# Antibody Fv swaps at the surface of a UPF0033 domain

Target, a bacterial UPF0033 domain-containing protein: MGLAGCKIDSVVDITGKICPYTVMEVRDALKGIETGQVLEVITDYKPAATESIPNFCQKKKYPVEVIENSDATFRLLIKKEE

Starting antibody Fv: VH: EVQLVESGGGLVQPGGSLRLSCAASGFTLSDYFISWVRQAPGKGLEWVASIYSSRGNIDYADSVKGRFTISADTSKNTAYLQMNSLRAEDTAVYYCARGDEANGALQLWGQGTLVTVSS VL: DIQMTQSPSSLSASVGDRVTITCRASQDIDDFLAWYQQKPGKAPKLLIYSADDLESGVPSRFSGSGSGTDFTLTISSLQPEDFATYYCQQLYNPPRTFGQGTKVEIK

In silico complex, binder last:
């Protein structure tokens, strides 16, 4: 089961942001949700969507799903874990 | 060959101005973070400024804000550091460096250009 | 501003020794940390990015570890060419500050 089928508890739009502000914004948004909740991240910066944010999630052991839209924007769904 | 070449360093009196250039070859400068990092004689590295010109992002160290301006000319594939109101403590070798677009780490460095601010 | 504190400021070691240099951030920077080597009269050279990823062409005796605030650069078996000053840099939030450096001398 992918995260795309889960309830989205919070959304952060970081369109226009580049590294390091992308991971910083994601981290701050995750502080605002509870364990088990899902954050949706919206970005137009491919290095963040495909490298920086997934690497951050992997190191935190947070499940992440990256969805590339047809307009070259990205949705990332991140489940906060302990 | 991928490289960065700094130029424009020299001797200048306090209160004076200099413009440093960072010419990129072998890659498109606007696709990367470009940073200026300086090193005073016998001292450590100090980050000065960065630009990501394709998105217009610019940041400065507090020690140079209001005095230094970083810019880029994509048609010349060159970044610049305009240094005004120079002080003795600005004396350093100035490096330009290319940062990775995902993590910002400075993977390519020029050889540096010396700026001496002295009476 | 995020302060980066390196330890030790200098050290001397013999060829073959395991050398450990630490870098402490004044706040959590996740893995946004790089390590550089600088030899006298030369520009710095990137060794490690993202705290623990080895830059291409860097010998495997170099490794990085840590996340958050405490980071370590390790040279598993010191070589004569490793005489240099080593710097960490945080890349999490501008100003993108460097540590003060660690000078490694070979005995």
């Amino acid at each position: 089961m992918g995260l795309a089928g889960c309830k989205i508890d919070s959304v952060v739009d970081i369109t226009g942001k580049i590294c390091p502000y992308t991971v910083m914004e994601v981290r701050d948004a995750l502080k605002g949700i509870e364990t088990g909740q899902v954050l949706e991240v919206i970005t137009d910066y491919k290095p963040a969507a495909t490298e920086s944010i997934p690497n951050f999630c992997q190191k935190k052991k947070y499940p992440v799903e990256v969805i590339e839209n047809s307009d070259a924007t990205f949705r990332l769904l991140i489940k906060k874990e302990e | 060959e991928v490289q960065l070449v700094e130029s424009g360093g020299g001797l200048v009196q306090p209160g004076g101005s200099l413009r440093l250039s960072c010419a990129a070859s072998g890659f498109t400068l606007s696709d990367y973070f470009i940073s200026w990092v300086r090193q005073a004689p016998g001292k450590g590295l100090e980050w000065v400024a960065s630009i990501y010109s394709s998105r217009g992002n610019i940041d400065y160290a507090d020690s140079v804000k209001g005095r230094f301006t970083i810019s880029a000319d994509t048609s010349k594939n060159t970044a610049y550091l305009q240094m005004n109101s120079l002080r003795a403590e600005d004396t350093a070798v100035y490096y330009c460096a290319r940062g990775d677009e995902a993590n910002g780490a400075l993977q390519l460095w020029g050889q540096g250009t010396l700026v001496t601010v002295s009476s | 501003d995020i302060q980066m504190t390196q330890s030790p400021s200098s050290l001397s070691a013999s060829v073959g020794d395991r050398v450990t240099i630490t870098c402490r951030a004044s706040q959590d920077i996740d893995d946004f940390l790089a390590w550089y080597q600088q030899k006298p009269g030369k520009a710095p050279k990137l060794l490690i990015y993202s705290a623990d990823d080895l830059e291409s062409g860097v010998p495997s005796r170099f490794s990085g570890s840590g996340s958050g605030t405490d980071f370590t650069l390790t040279i598993s078996s010191l070589q004569p060419e490793d005489f240099a000053t080593y710097y960490c840099q945080q890349l999490y939030n501008p100003p993108r500050t460097f540590g003060q450096g660690t000078k490694v001398e070979i005995k």

Numbering is sequential along each chain. Antibody residues are marked heavy or light, and all others belong to the target.

The site combined a largely nonpolar patch (I18, C19, P20, Y21, V23 and M24) with Y45 and P47, the acids D44 and E51, and the bases R27 and K59. At the start, the heavy chain mainly covered I18, Y45 and P47, while the light chain covered P20 to M24 and met the basic residues with aspartates. All structures and binding outcomes here were computed, and none was tested by experiment.

## The I18 to Y21 patch and the basic edge

Trial 1 combined heavy F33→M, heavy N57→S and heavy D59→G, and computed binding went down against the starting design, the initial reference. Heavy F33 had rested against I18 and C19, heavy N57 had touched I18, and heavy D59 had hydrogen-bonded to Y21. The variant could not be placed reliably, so its contacts were unknown. Losing a ring and shortening the other side chains may have left this patch poorly covered.

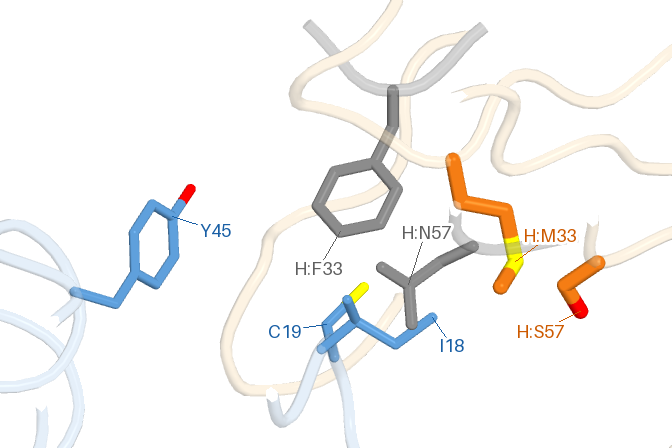
Heavy F33→M and heavy N57→S near target I18, C19 and Y45, with old side chains gray, new ones orange and target residues blue. The close-ups each come from a single predicted structure, whose polar contacts are dashed; some don't hold up in repeat predictions, and the text doesn't count them.

Trial 2, light L91→N with light R96→L, was predicted to destabilize the complex. Both CDR-L3 residues had only grazed P20, and light R96 also brushed C19. Such faint contacts did not explain the loss, and the variant gave no dependable structure to inspect.

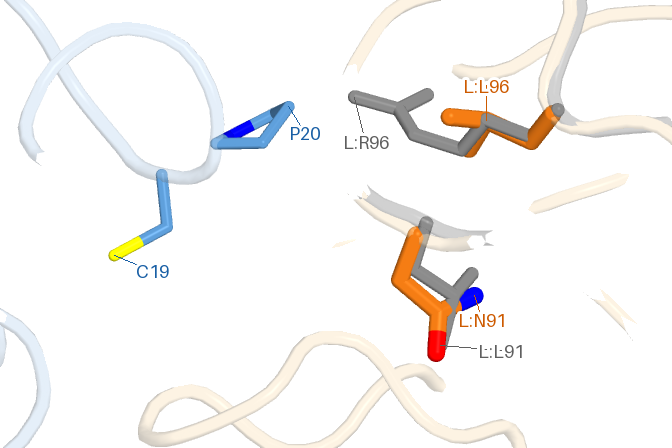
Light L91→N and light R96→L, overlaid on the reference pose beside target C19 and P20.

In trial 3, heavy Y52→E, heavy A102→P and light D52→N together reduced predicted binding. Heavy Y52 had lain against I18 and Y45, heavy A102 had contacted P47 and E51 and made a backbone hydrogen bond with S52, and light D52 had formed a salt bridge with K59. The new arrangement was uncertain, and any of the swaps could have contributed: glutamate puts charge beside nonpolar surface, proline restricts the backbone and lacks an amide hydrogen, and asparagine has no charge to offer lysine.

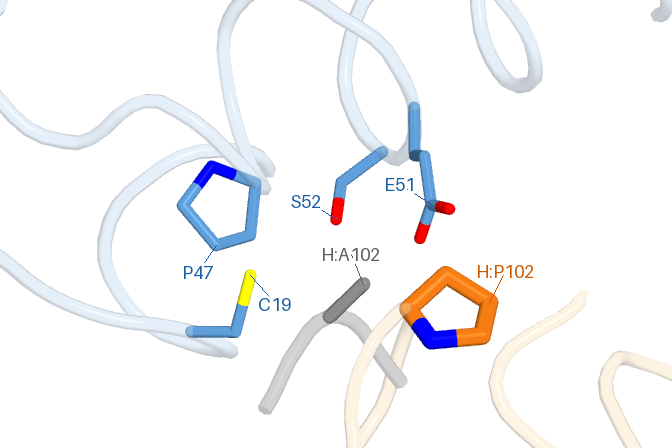
Heavy A102→P, overlaid on the reference pose near target P47, E51 and S52.

Trial 4 paired heavy N57→P with light D28→R and was computed to be unfavorable. Light D28 had engaged R27 through packing, a backbone hydrogen bond and a salt bridge, so reversing its charge plausibly caused repulsion. Proline might also have bent CDR-H2 near I18. No trustworthy pose was available to check either idea, and the starting design remained the reference.

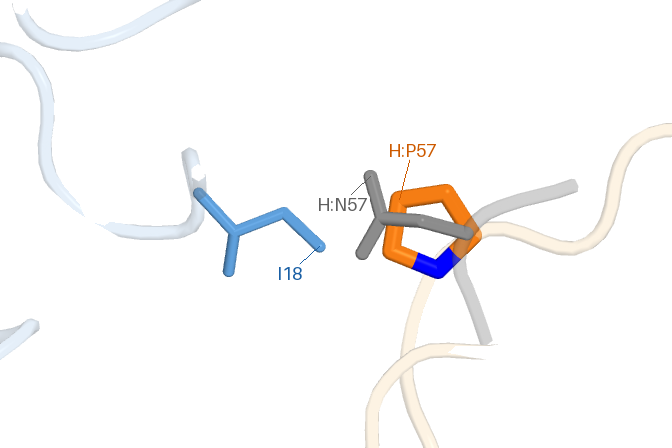
Heavy N57→P beside target I18.

## The M24 and R27 helix and the Y45 loop

Trial 5 introduced light D31→E and light Y92→R, and predicted binding improved. Light D31 had paired with K59, whereas the longer glutamate formed a salt bridge with R27. Light R92 lay against M24 as the tyrosine had, which the aliphatic part of arginine allows. Light F32 also gained contact with M24, while light D28 lost its salt bridge to R27 and light S50 its backbone hydrogen bond to K59. The gain may have reflected a better fit along this helix, though neither swap was isolated. Both entered the reference.

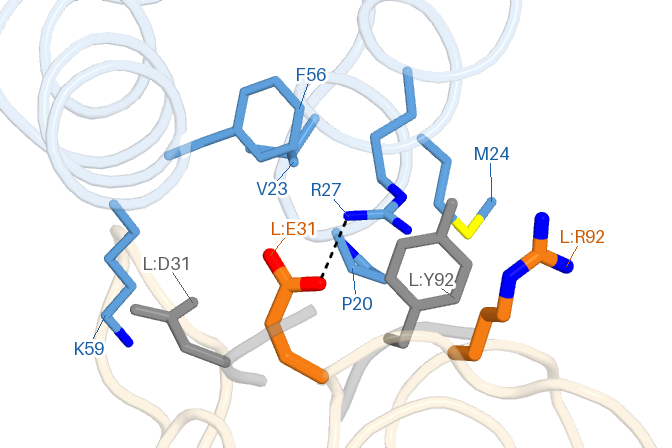
Light Y92→R and light D31→E with target M24, R27, F56 and K59.

With heavy E101→D and light D30→Q in trial 6, computed binding fell sharply. Heavy E101 had made a backbone hydrogen bond with Y45 and leaned on P47, and light D30 had formed a salt bridge with R27. The variant had no well-defined placement. Neutralizing a partner of R27 was a plausible cause, as was shortening the side chain beside P47.

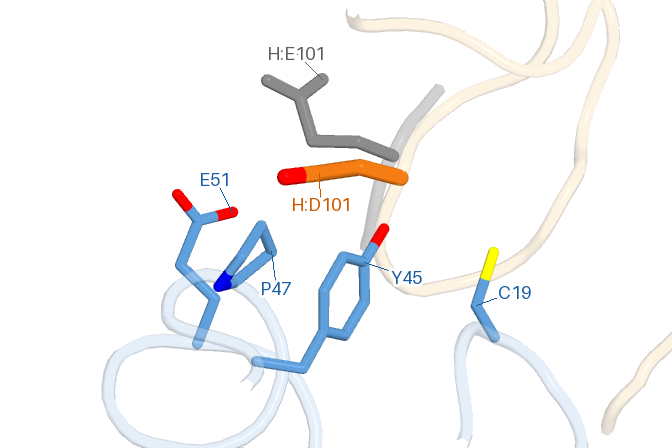
Heavy E101→D, overlaid on the reference pose near target Y45, P47 and E51.

Trial 7 tested heavy E101→N alone, and predicted binding was essentially unchanged. Asparagine preserved the backbone hydrogen bond with Y45 and the contact with P47, suggesting that this position did not need a negative charge. The reference kept its glutamate.

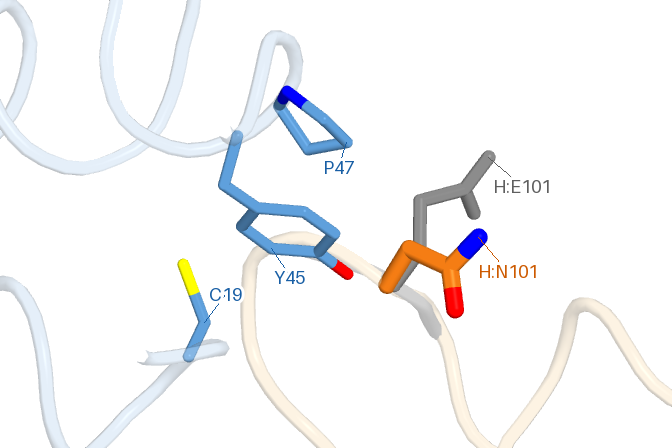
Heavy E101→N beside target C19, Y45 and P47.

The swaps of trial 8, light F32→Y, light R92→Y and light N93→S, were predicted to destabilize the complex strongly. Light F32 had covered P20, V23 and M24, light R92 had touched M24, and light N93 had no persistent contact. The new contacts could not be established. Tyrosine at light 92 had been accommodated in the starting design, so suspicion fell partly on the hydroxyl added at light 32, which could be costly to bury against nonpolar residues.

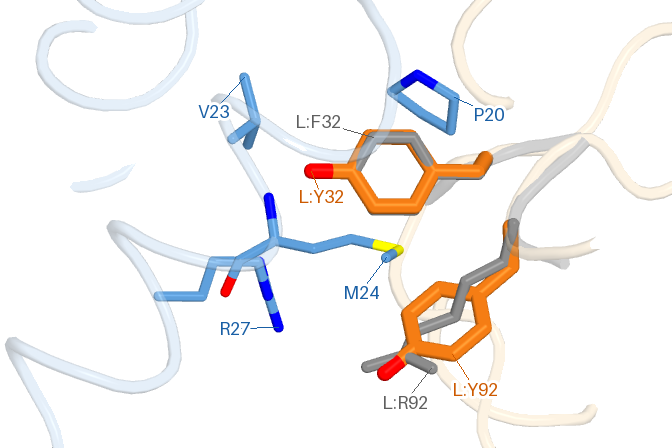
Light F32→Y and light R92→Y, overlaid on the reference pose at target P20, V23, M24 and R27.

Trial 9 brought together heavy E101→M, light L91→P and light R96→N, and predicted binding was greatly reduced. Heavy E101 had engaged Y45 and P47, while light L91 and light R96 had merely brushed P20 and Y21, respectively. No reliable pose emerged. Proline may have distorted CDR-L3, but its effect could not be separated from the others.

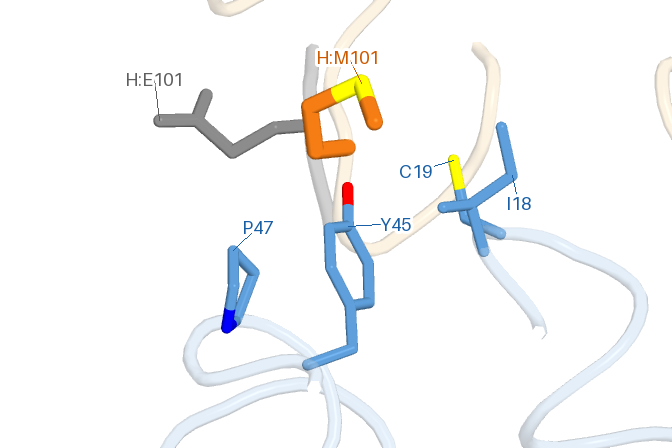
Heavy E101→M, overlaid on the reference pose near target I18, C19, Y45 and P47.

## The heavy-chain loops and the CDR-L1 acids

Trial 10, comprising heavy Y52→M, heavy R55→F and light D30→Q, was computed to be highly unfavorable. Heavy Y52 had spanned I18 and Y45, and heavy R55 had touched I18 while pairing with D44. The swaps removed the tyrosine ring and the charges facing D44 and R27. These losses offered a likely explanation, although the variant's position on the target was unresolved.

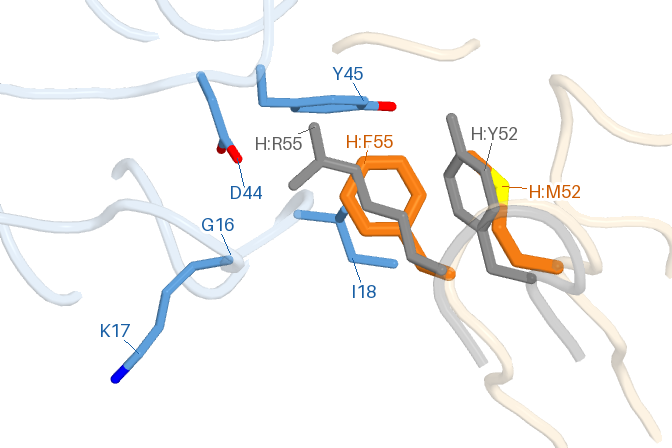
Heavy R55→F and heavy Y52→M near target K17, I18, D44 and Y45.

In trial 11, heavy A102→M and light D30→Q sent computed binding far down. Heavy A102 had sat against E51, where methionine may have been too bulky, though no dependable structure showed this. Every variant carrying light D30→Q had fared much worse, which pointed to its salt bridge with R27, but that swap never came alone.

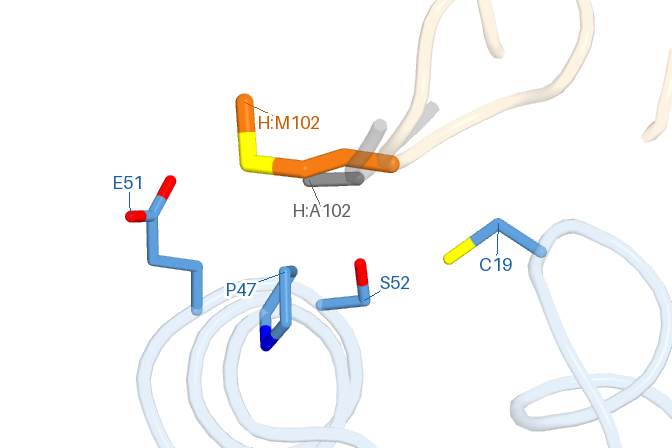
Heavy A102→M among target C19, P47, E51 and S52.

Trial 12 made the swaps heavy N57→F, heavy D100→M and light E31→D, and a large destabilization was predicted. Heavy D100 had been close to the like-charged E51, yet any relief from removing that charge was outweighed. Shortening light E31 may have broken its salt bridge with R27, and phenylalanine at heavy 57 may have crowded I18. The modelled pose was too uncertain to decide.

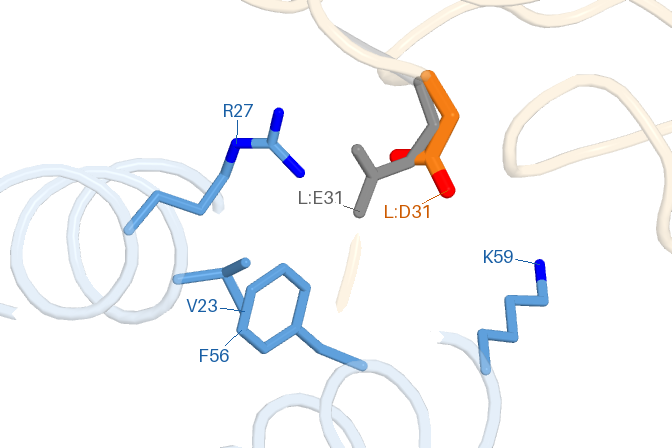
Light E31→D, overlaid on the reference pose near target V23, R27, F56 and K59.

For trial 13, the swaps were heavy N57→V, heavy E101→N and light N93→D, and computed binding went up. Heavy V57 touched I18 more lightly than asparagine had, heavy N101 retained the contacts with Y45 and P47, and light D93 just reached Y21. These small changes did not account for the gain. Since heavy E101→N had been neutral alone, the other swaps or the combination probably mattered. All three were carried into the new reference.

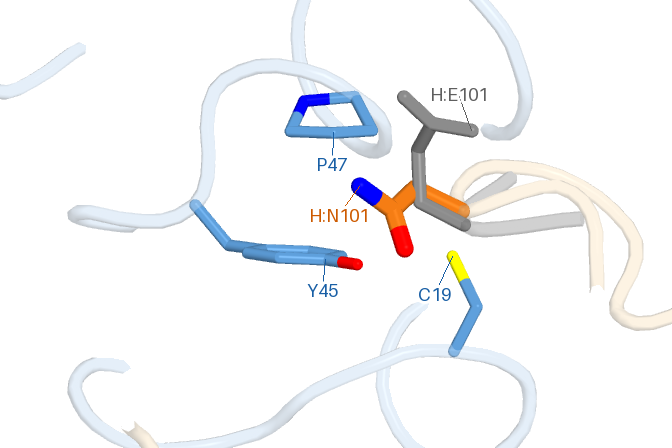
Heavy E101→N with target C19, Y45 and P47.

## Around I18, C19 and P20

Trial 14 combined heavy Y52→V, light D30→E and light L91→Y, and predicted binding dropped steeply. In the reference, heavy Y52 lay against I18 and Y45 and hydrogen-bonded to Y45. Valine kept only the I18 contact, and heavy R55 also came away from Y45. Light E30 maintained the salt bridge with R27, light Y91 settled against P20, and light R96 gained a hydrogen bond to Y21. With the light-chain contacts preserved or extended, the loss of cover on Y45 was the likeliest cause. None of the swaps was kept.

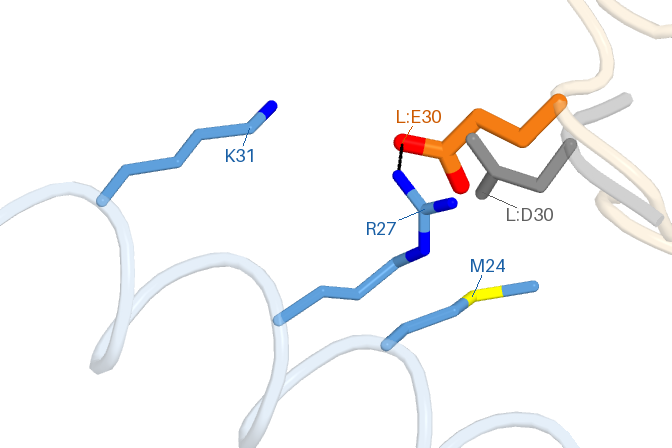
Light D30→E beside target M24, R27 and K31.

Trial 15 was the single swap heavy G104→I, which was predicted to stabilize the complex. Glycine had made no lasting contact, whereas isoleucine nestled against C19 and P20, and light R96 gained a hydrogen bond to Y21. The branched hydrocarbon side chain probably filled vacant space over nonpolar surface. Here the gain could be assigned to one swap, and it joined the reference.

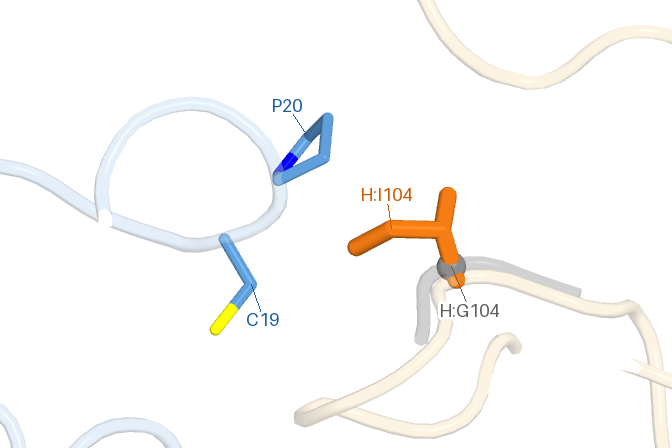
Heavy G104→I beside target C19 and P20.

## The whole interface

The best design came from trial 15, with predicted binding far above that of the start. It carried heavy N57→V, heavy E101→N, heavy G104→I, light D31→E, light Y92→R and light N93→D.

Final antibody Fv: VH: EVQLVESGGGLVQPGGSLRLSCAASGFTLSDYFISWVRQAPGKGLEWVASIYSSRGVIDYADSVKGRFTISADTSKNTAYLQMNSLRAEDTAVYYCARGDNANIALQLWGQGTLVTVSS VL: DIQMTQSPSSLSASVGDRVTITCRASQDIDEFLAWYQQKPGKAPKLLIYSADDLESGVPSRFSGSGSGTDFTLTISSLQPEDFATYYCQQLRDPPRTFGQGTKVEIK

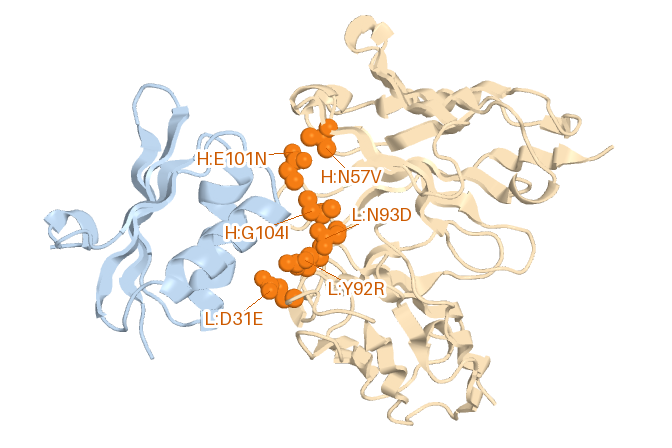
The final complex, with the target pale blue, the antibody pale orange and the side chains that differ from the start shown as orange spheres.

The predictions favored nonpolar cover over the target's hydrophobic patch: heavy F33 on I18, heavy I104 on C19 and P20, and light F32 across P20, V23 and M24, with light R92 also on M24. They favored tyrosine at heavy 52, supported by heavy R55, to span I18 and Y45. The basic edge was best met with acids, light D30 and light E31 at R27 and light D52 and light D53 at K59. Heavy 101 accepted glutamate or asparagine with its backbone hydrogen bond to Y45 intact, a small alanine at heavy 102 fitted against E51 and S52, and light R96 gave Y21 a hydrogen-bond partner.

The computed results argued against removing the ring at heavy 52, neutralizing or reversing the acids near R27, adding a hydroxyl at light 32, enlarging heavy 102, or placing proline at heavy 57, heavy 102 or light 91. Each of these cautions came from combined swaps, so they were less certain than the predicted benefit of isoleucine at heavy 104.